User: The target is cilia- and flagella-associated protein 141 from Neopterygii, possibly just one domain of it. What is the site like for this 63-residue minibinder?

Target: MSLFGVSQHRSGNKLVQRERDRIQKDEELKTRAEELESMKALATEVEFQSSSQAGSARDQRSLKRAQEGELRLARAALTMVRRAALQELLEQEHRQYAQELSRLGKAFYLQRR

Starting binder: MSEREKVFKRLIELIDEAKELLKEIYNARKNGESVDKIRKSKPFKKFWSSSKKLEKMLDKLLS

Reply: The site is a long helical surface where alanines, leucines and valines lie among charged residues. The binder meets it with three helices. Every structure and binding outcome here is computed, with nothing measured.

User: Take the best design so far as the reference. What happens with the binder swaps Glu5Gln and Ile25Tyr?

Reply: The pair is predicted to be advantageous, and this variant becomes the reference. Both lie in helix 1. Glu5 rests against target Ser50, whereas Gln5 hydrogen-bonds to target Glu47, perhaps easing repulsion between acids. Tyr25 keeps isoleucine's contact with target Glu88, adds Ala85 and Leu89, and hydrogen-bonds to the Ala85 backbone. Neither swap can be credited alone.

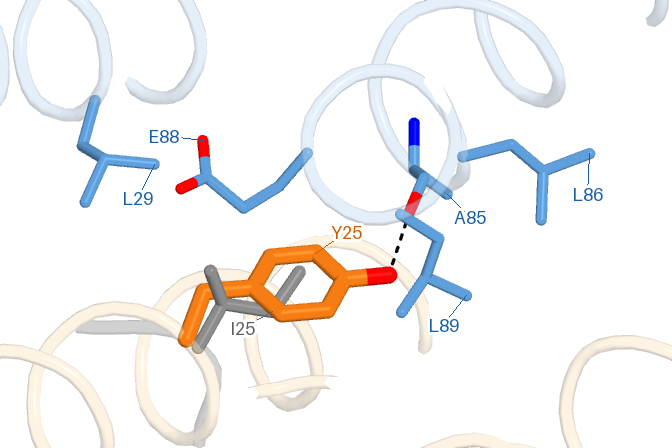
Ile25Tyr, with the old side chain gray, the new one orange, and target residues including Ala85, Glu88 and Leu89 blue. Throughout, dashed lines are the polar contacts of just the one model drawn; the discussion ignores those that don't recur across predictions.

User: What about Phe47Lys?

Reply: The calculation strongly disfavors it. In binder helix 3, Phe47 lies against target Val81, Arg82 and Ala85, while lysine finds no stable partner. It probably leaves a nonpolar patch uncovered and brings positive charge near the arginine.

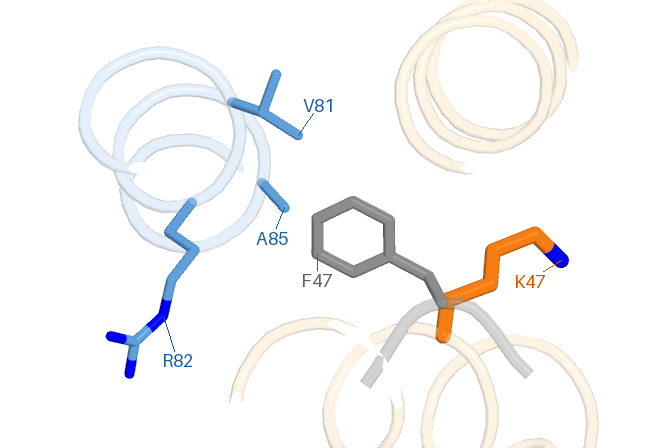
Phe47Lys beside target Val81, Arg82 and Ala85.

User: And Lys9Arg?

Reply: This is predicted to be tolerated, with no gain, so the reference keeps Lys9. Either side chain forms a salt bridge from helix 1 to target Glu47, which suggests that either positive group serves.

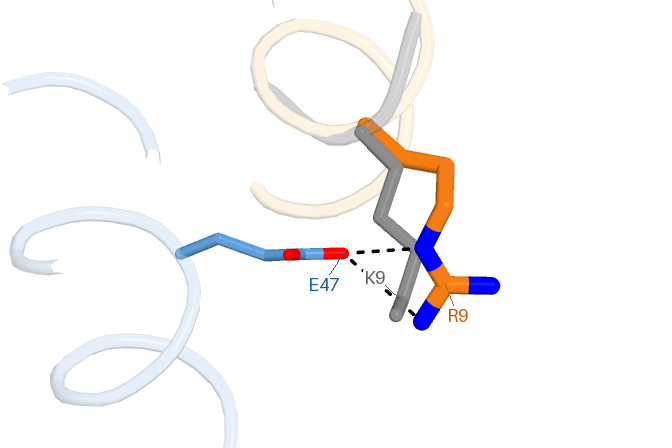
Lys9Arg beside target Glu47.

User: How does Ile12Leu with Val35Glu fare?

Reply: The variant is disfavored by the calculation. In helix 1, Leu12 meets target Lys40, Ala43 and Thr44, just as isoleucine does. In helix 2, Val35 touches target Glu88, Leu89 and Gln92, but Glu35 retains only Leu89. An acid near Glu88 may be repelled, though leucine's different shape could also matter.

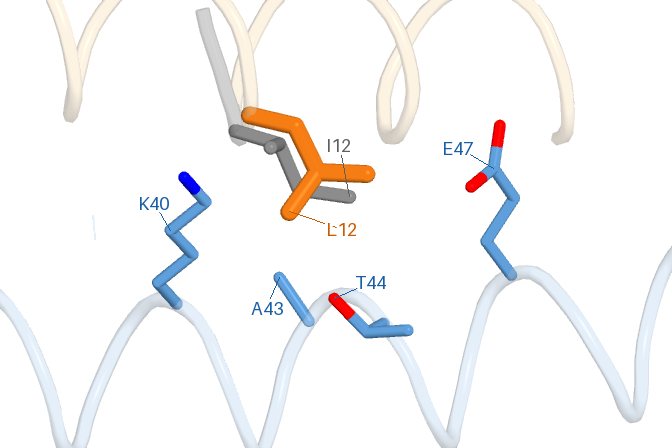
Ile12Leu among target Lys40, Ala43, Thr44 and Glu47.

User: What about Leu11Trp with Asp16Trp?

Reply: Together they are predicted to be severely damaging. In helix 1, Leu11 fits against target Ala43, Ala74 and Ala77. Trp11 leaves Ala43 and adds target Leu36, Leu78 and Val81, so its bulk may shift the binder. Trp16 gives up aspartate's salt bridge to target Lys40 and makes no lasting contact. Either swap could be responsible.

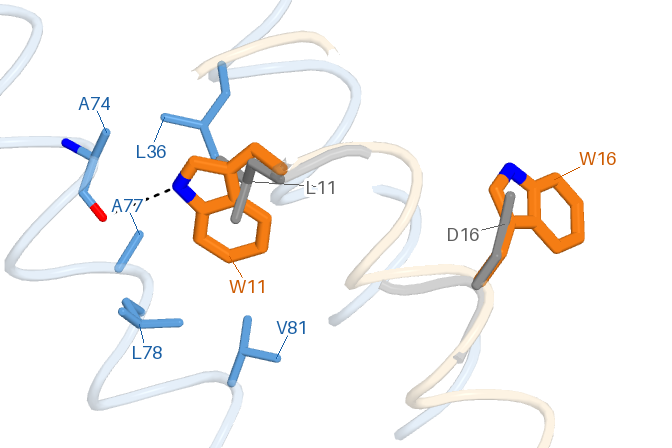
Leu11Trp and Asp16Trp, with the old binder laid onto the new pose, near target Leu36, Ala74, Ala77, Leu78 and Val81.

User: And Leu14Trp with Leu62Ile?

Reply: This pair is heavily disfavored. Leu14 in helix 1 touches target Val81, and tryptophan extends to Leu78 and Arg82. Ile62 in helix 3 keeps leucine's contacts with target Leu71 and Arg72 and adds Arg75. However, binder Val7 loses target Leu71, and binder Leu11 loses target Ala43. The large ring may lever helix 1 away, though the swaps are not separated.

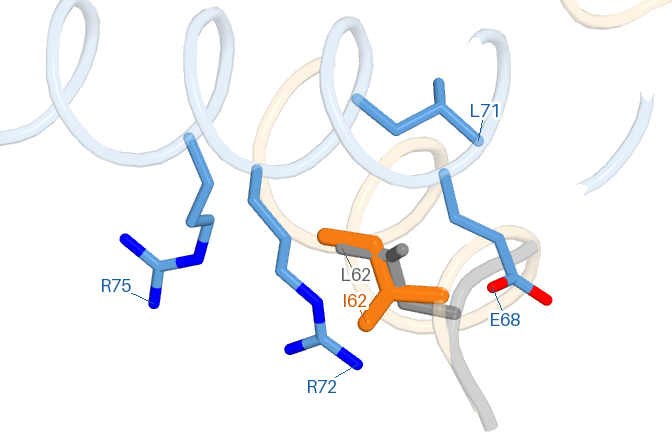
Leu62Ile near target Glu68, Leu71, Arg72 and Arg75.

User: What does Tyr26Phe do?

Reply: It is predicted to be tolerated, and the reference stands. Tyr26 in helix 1 only grazes target Asp26 and Leu29. Phenylalanine sits more firmly against them without benefit, and the hydroxyl appears dispensable.

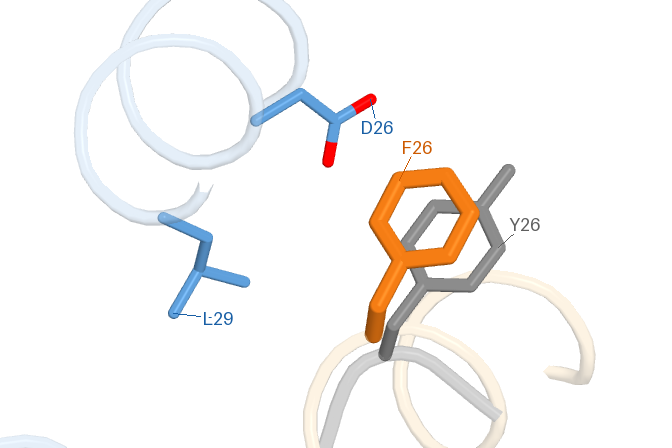
Tyr26Phe beside target Asp26 and Leu29.

User: And Leu14Ile?

Reply: The calculation finds it neutral, so Leu14 stays. The side chain's contact moves from target Val81 to Leu78, plausibly an even trade between nonpolar neighbors.

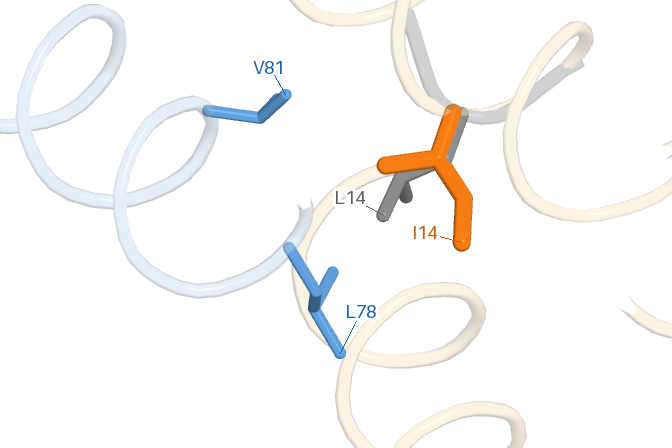
Leu14Ile beside target Leu78 and Val81.

User: What about Tyr26Ala?

Reply: This too is predicted to be tolerated, without replacing the reference. Alanine just brushes target Leu29 and loses the faint contact with Asp26. Since the whole ring can go, it probably contributes little.

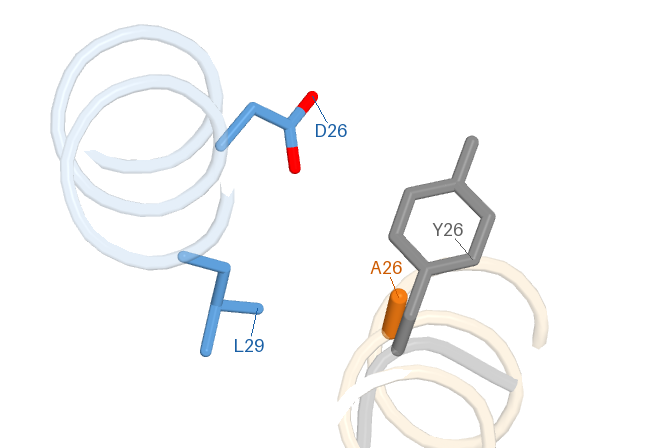
Tyr26Ala near target Asp26 and Leu29.

User: How does Phe47Gln fare?

Reply: It is predicted to be damaging. Glutamine hardly reaches target Val81 and Ala85 and loses the ring's contact with Arg82. Both polar replacements do worse than phenylalanine, suggesting that this patch needs a broad nonpolar face.

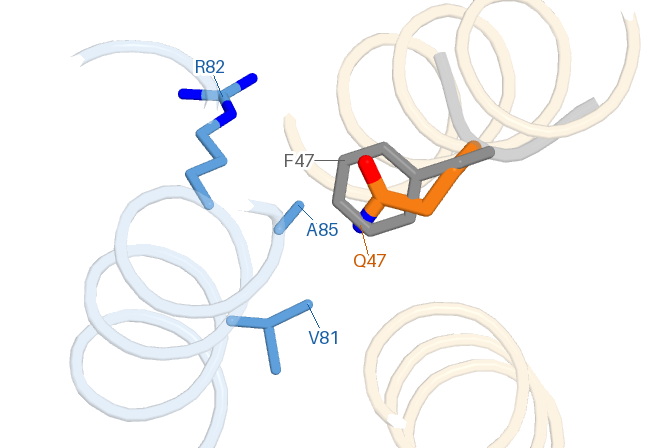
Phe47Gln beside target Val81, Arg82 and Ala85.

User: And Ile12Tyr?

Reply: The calculation disfavors it. Tyrosine keeps isoleucine's contacts with target Lys40, Ala43 and Thr44, adding hydrogen bonds to Glu47 and the Ala43 backbone. Meanwhile, binder Arg4 and Gln5 lose their hydrogen bonds to target Ser50 and Glu47, respectively. Accommodating the ring may cost more than its new bonds return.

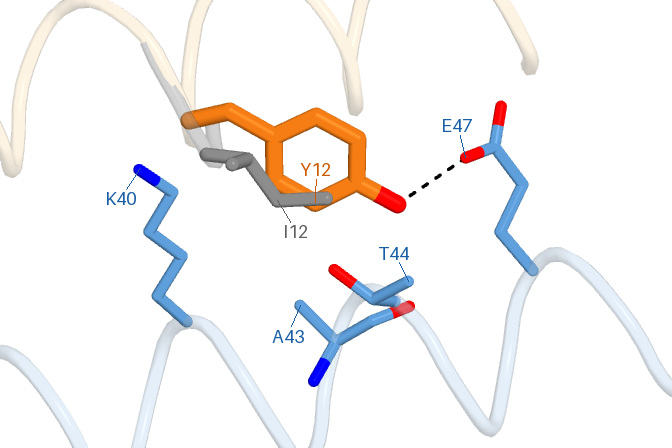
Ile12Tyr among target Lys40, Ala43, Thr44 and Glu47.

User: What does Lys19Phe do?

Reply: The swap is predicted to be tolerated, leaving the reference unchanged. Lys19 in helix 1 lies against target Leu36 and forms a salt bridge with Glu37. Phenylalanine touches both and adds Ala33, so extra nonpolar contact may offset the lost bridge.

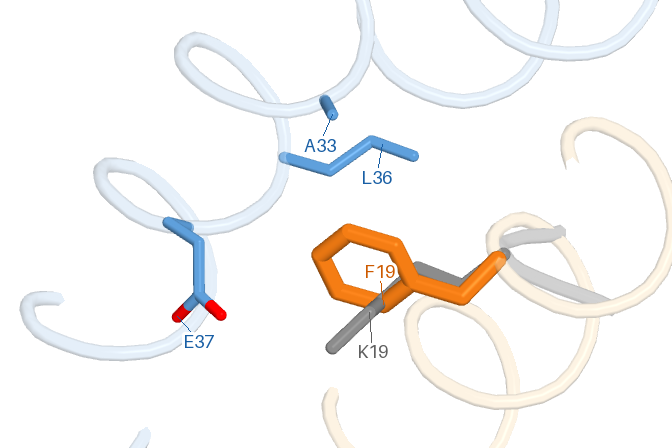
Lys19Phe beside target Ala33, Leu36 and Glu37.

User: What about Leu11Asn?

Reply: It is strongly disfavored by the calculation. Leucine's contacts with target Ala43, Ala74 and Ala77 dwindle to a light touch on Ala74. A shorter, polar amide is probably a poor match for alanine methyl groups, which offer it no hydrogen bonds.

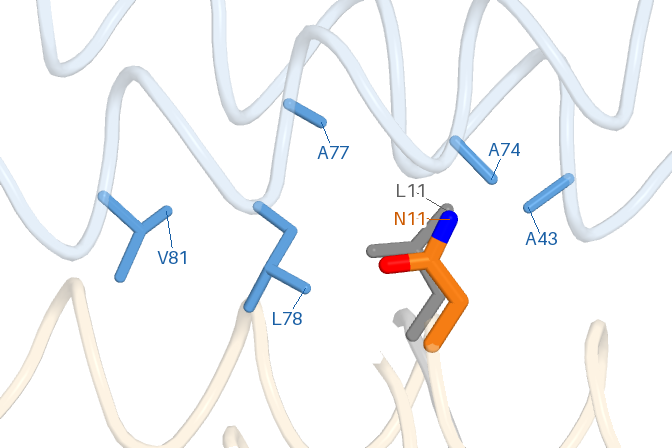
Leu11Asn near target Ala43, Ala74, Ala77, Leu78 and Val81.

User: And Ile15Glu?

Reply: This is predicted to be highly damaging. Ile15 in helix 1 spans target Leu36, Met39, Lys40 and Val81, while glutamate keeps only Lys40. The likely costs are lost hydrophobic contact and a charge in largely nonpolar surroundings.

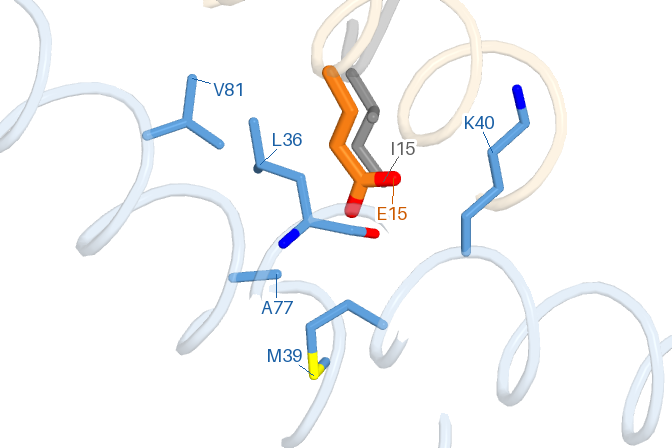
Ile15Glu among target Leu36, Met39, Lys40, Ala77 and Val81.

User: How does Phe8Tyr with Tyr25Ile fare?

Reply: The pair is predicted to be tolerated, and neither swap is carried forward. In helix 1, Tyr8 keeps phenylalanine's contacts with target Ala43, Val46, Glu47, Glu70 and Ala74, adding hydrogen bonds to the backbone of the last two. Restoring Ile25 gives up target Ala85 and its hydrogen bond, but keeps Glu88 and Leu89 and adds Leu29. The effects could cancel, or both could be small.

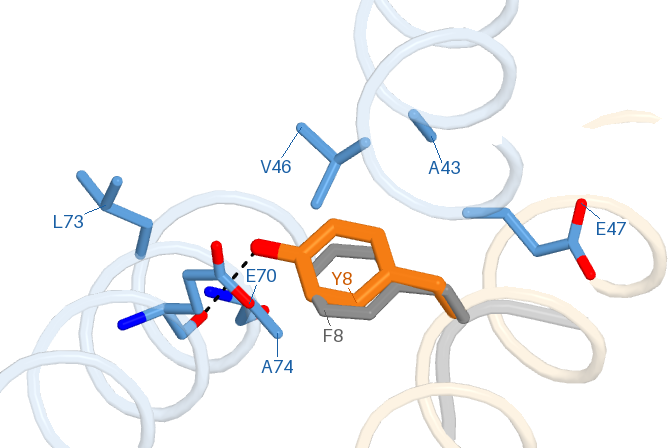
Phe8Tyr among target Ala43, Val46, Glu47, Glu70 and Ala74.

User: What does Lys19Leu do?

Reply: The calculation favors it, and this variant becomes the reference. Leucine gives up the salt bridge, still touches target Leu36 and Glu37, and gains Ala33. Phenylalanine reaches the same residues without benefit, so contacts alone do not explain the difference. The smaller side chain may simply fit better.

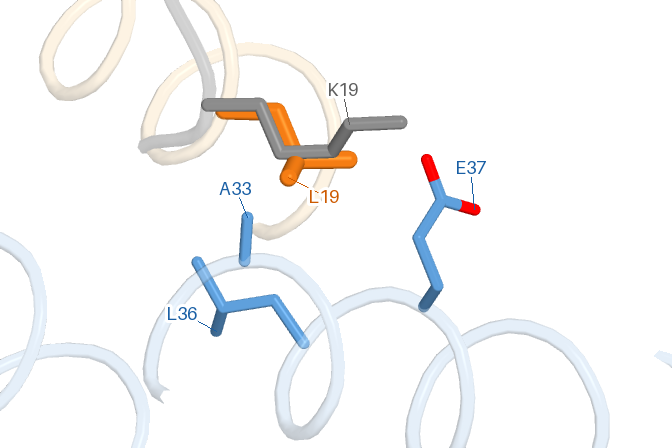
Lys19Leu beside target Ala33, Leu36 and Glu37.

User: And Gln5Phe with Leu11Pro?

Reply: They are predicted to be severely damaging. In the reference, Gln5 hydrogen-bonds to target Glu47 and Leu11 covers the target's alanine patch. The variant cannot be placed reliably, so its contacts are unknown. Proline may disrupt helix 1, and phenylalanine cannot make glutamine's hydrogen bond, but their separate effects are unresolved.

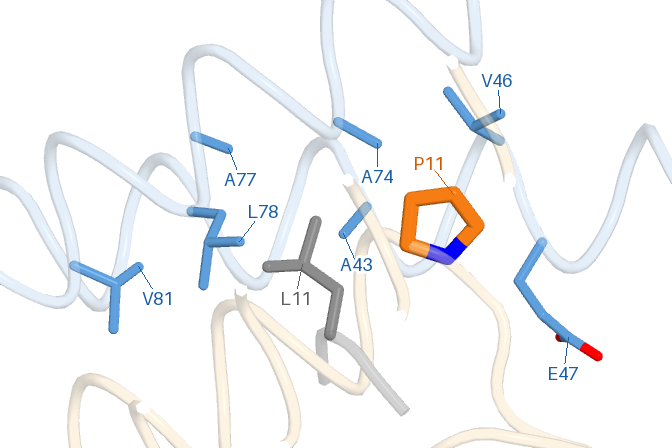
Leu11Pro, with the variant laid onto the earlier design's pose, near target residues including Ala43, Ala74 and Ala77.

User: Which design comes out best overall?

Reply: The one carrying Glu5Gln, Lys19Leu and Ile25Tyr. The calculation strongly favors it over the start, and its interface is predicted with confidence.

Final binder: MSERQKVFKRLIELIDEALELLKEYYNARKNGESVDKIRKSKPFKKFWSSSKKLEKMLDKLLS

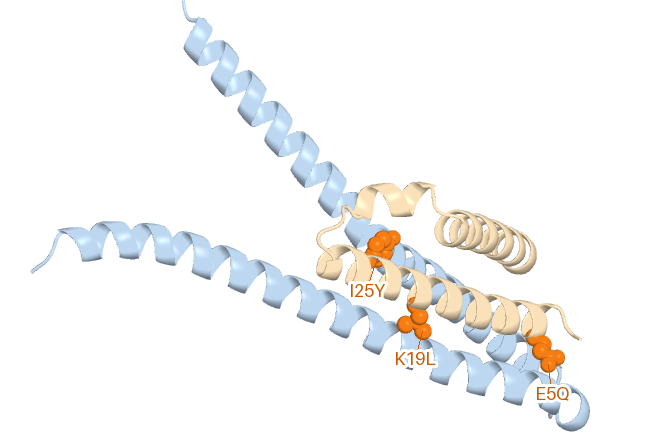
The whole final complex, with the target pale blue, the binder pale orange, and side chains that differ from the start as orange spheres.

User: What does this target want from a binder?

Reply: The predictions favor a closely fitted nonpolar core: binder Leu11 on the target's alanine patch, Ile15 against target Leu36, Met39 and Val81, and Phe47 over target Val81 and Ala85. They also favor isoleucine over tyrosine at binder position 12, leucine at 19, and Gln5 together with Tyr25.

Around that core, the favored model keeps salt bridges from binder Lys9, Asp16, Glu55 and Asp59 to target Glu47, Lys40, Arg82 and Arg75, respectively, though their individual worth is not established. Binder position 26 is permissive, 9 accepts arginine, and 14 accepts isoleucine.

The predictions argue against polar or charged side chains at binder positions 11, 15 and 47. On the less direct evidence of paired swaps, they also discourage tryptophan at 11, 14 or 16, proline at 11, and an acid at 35.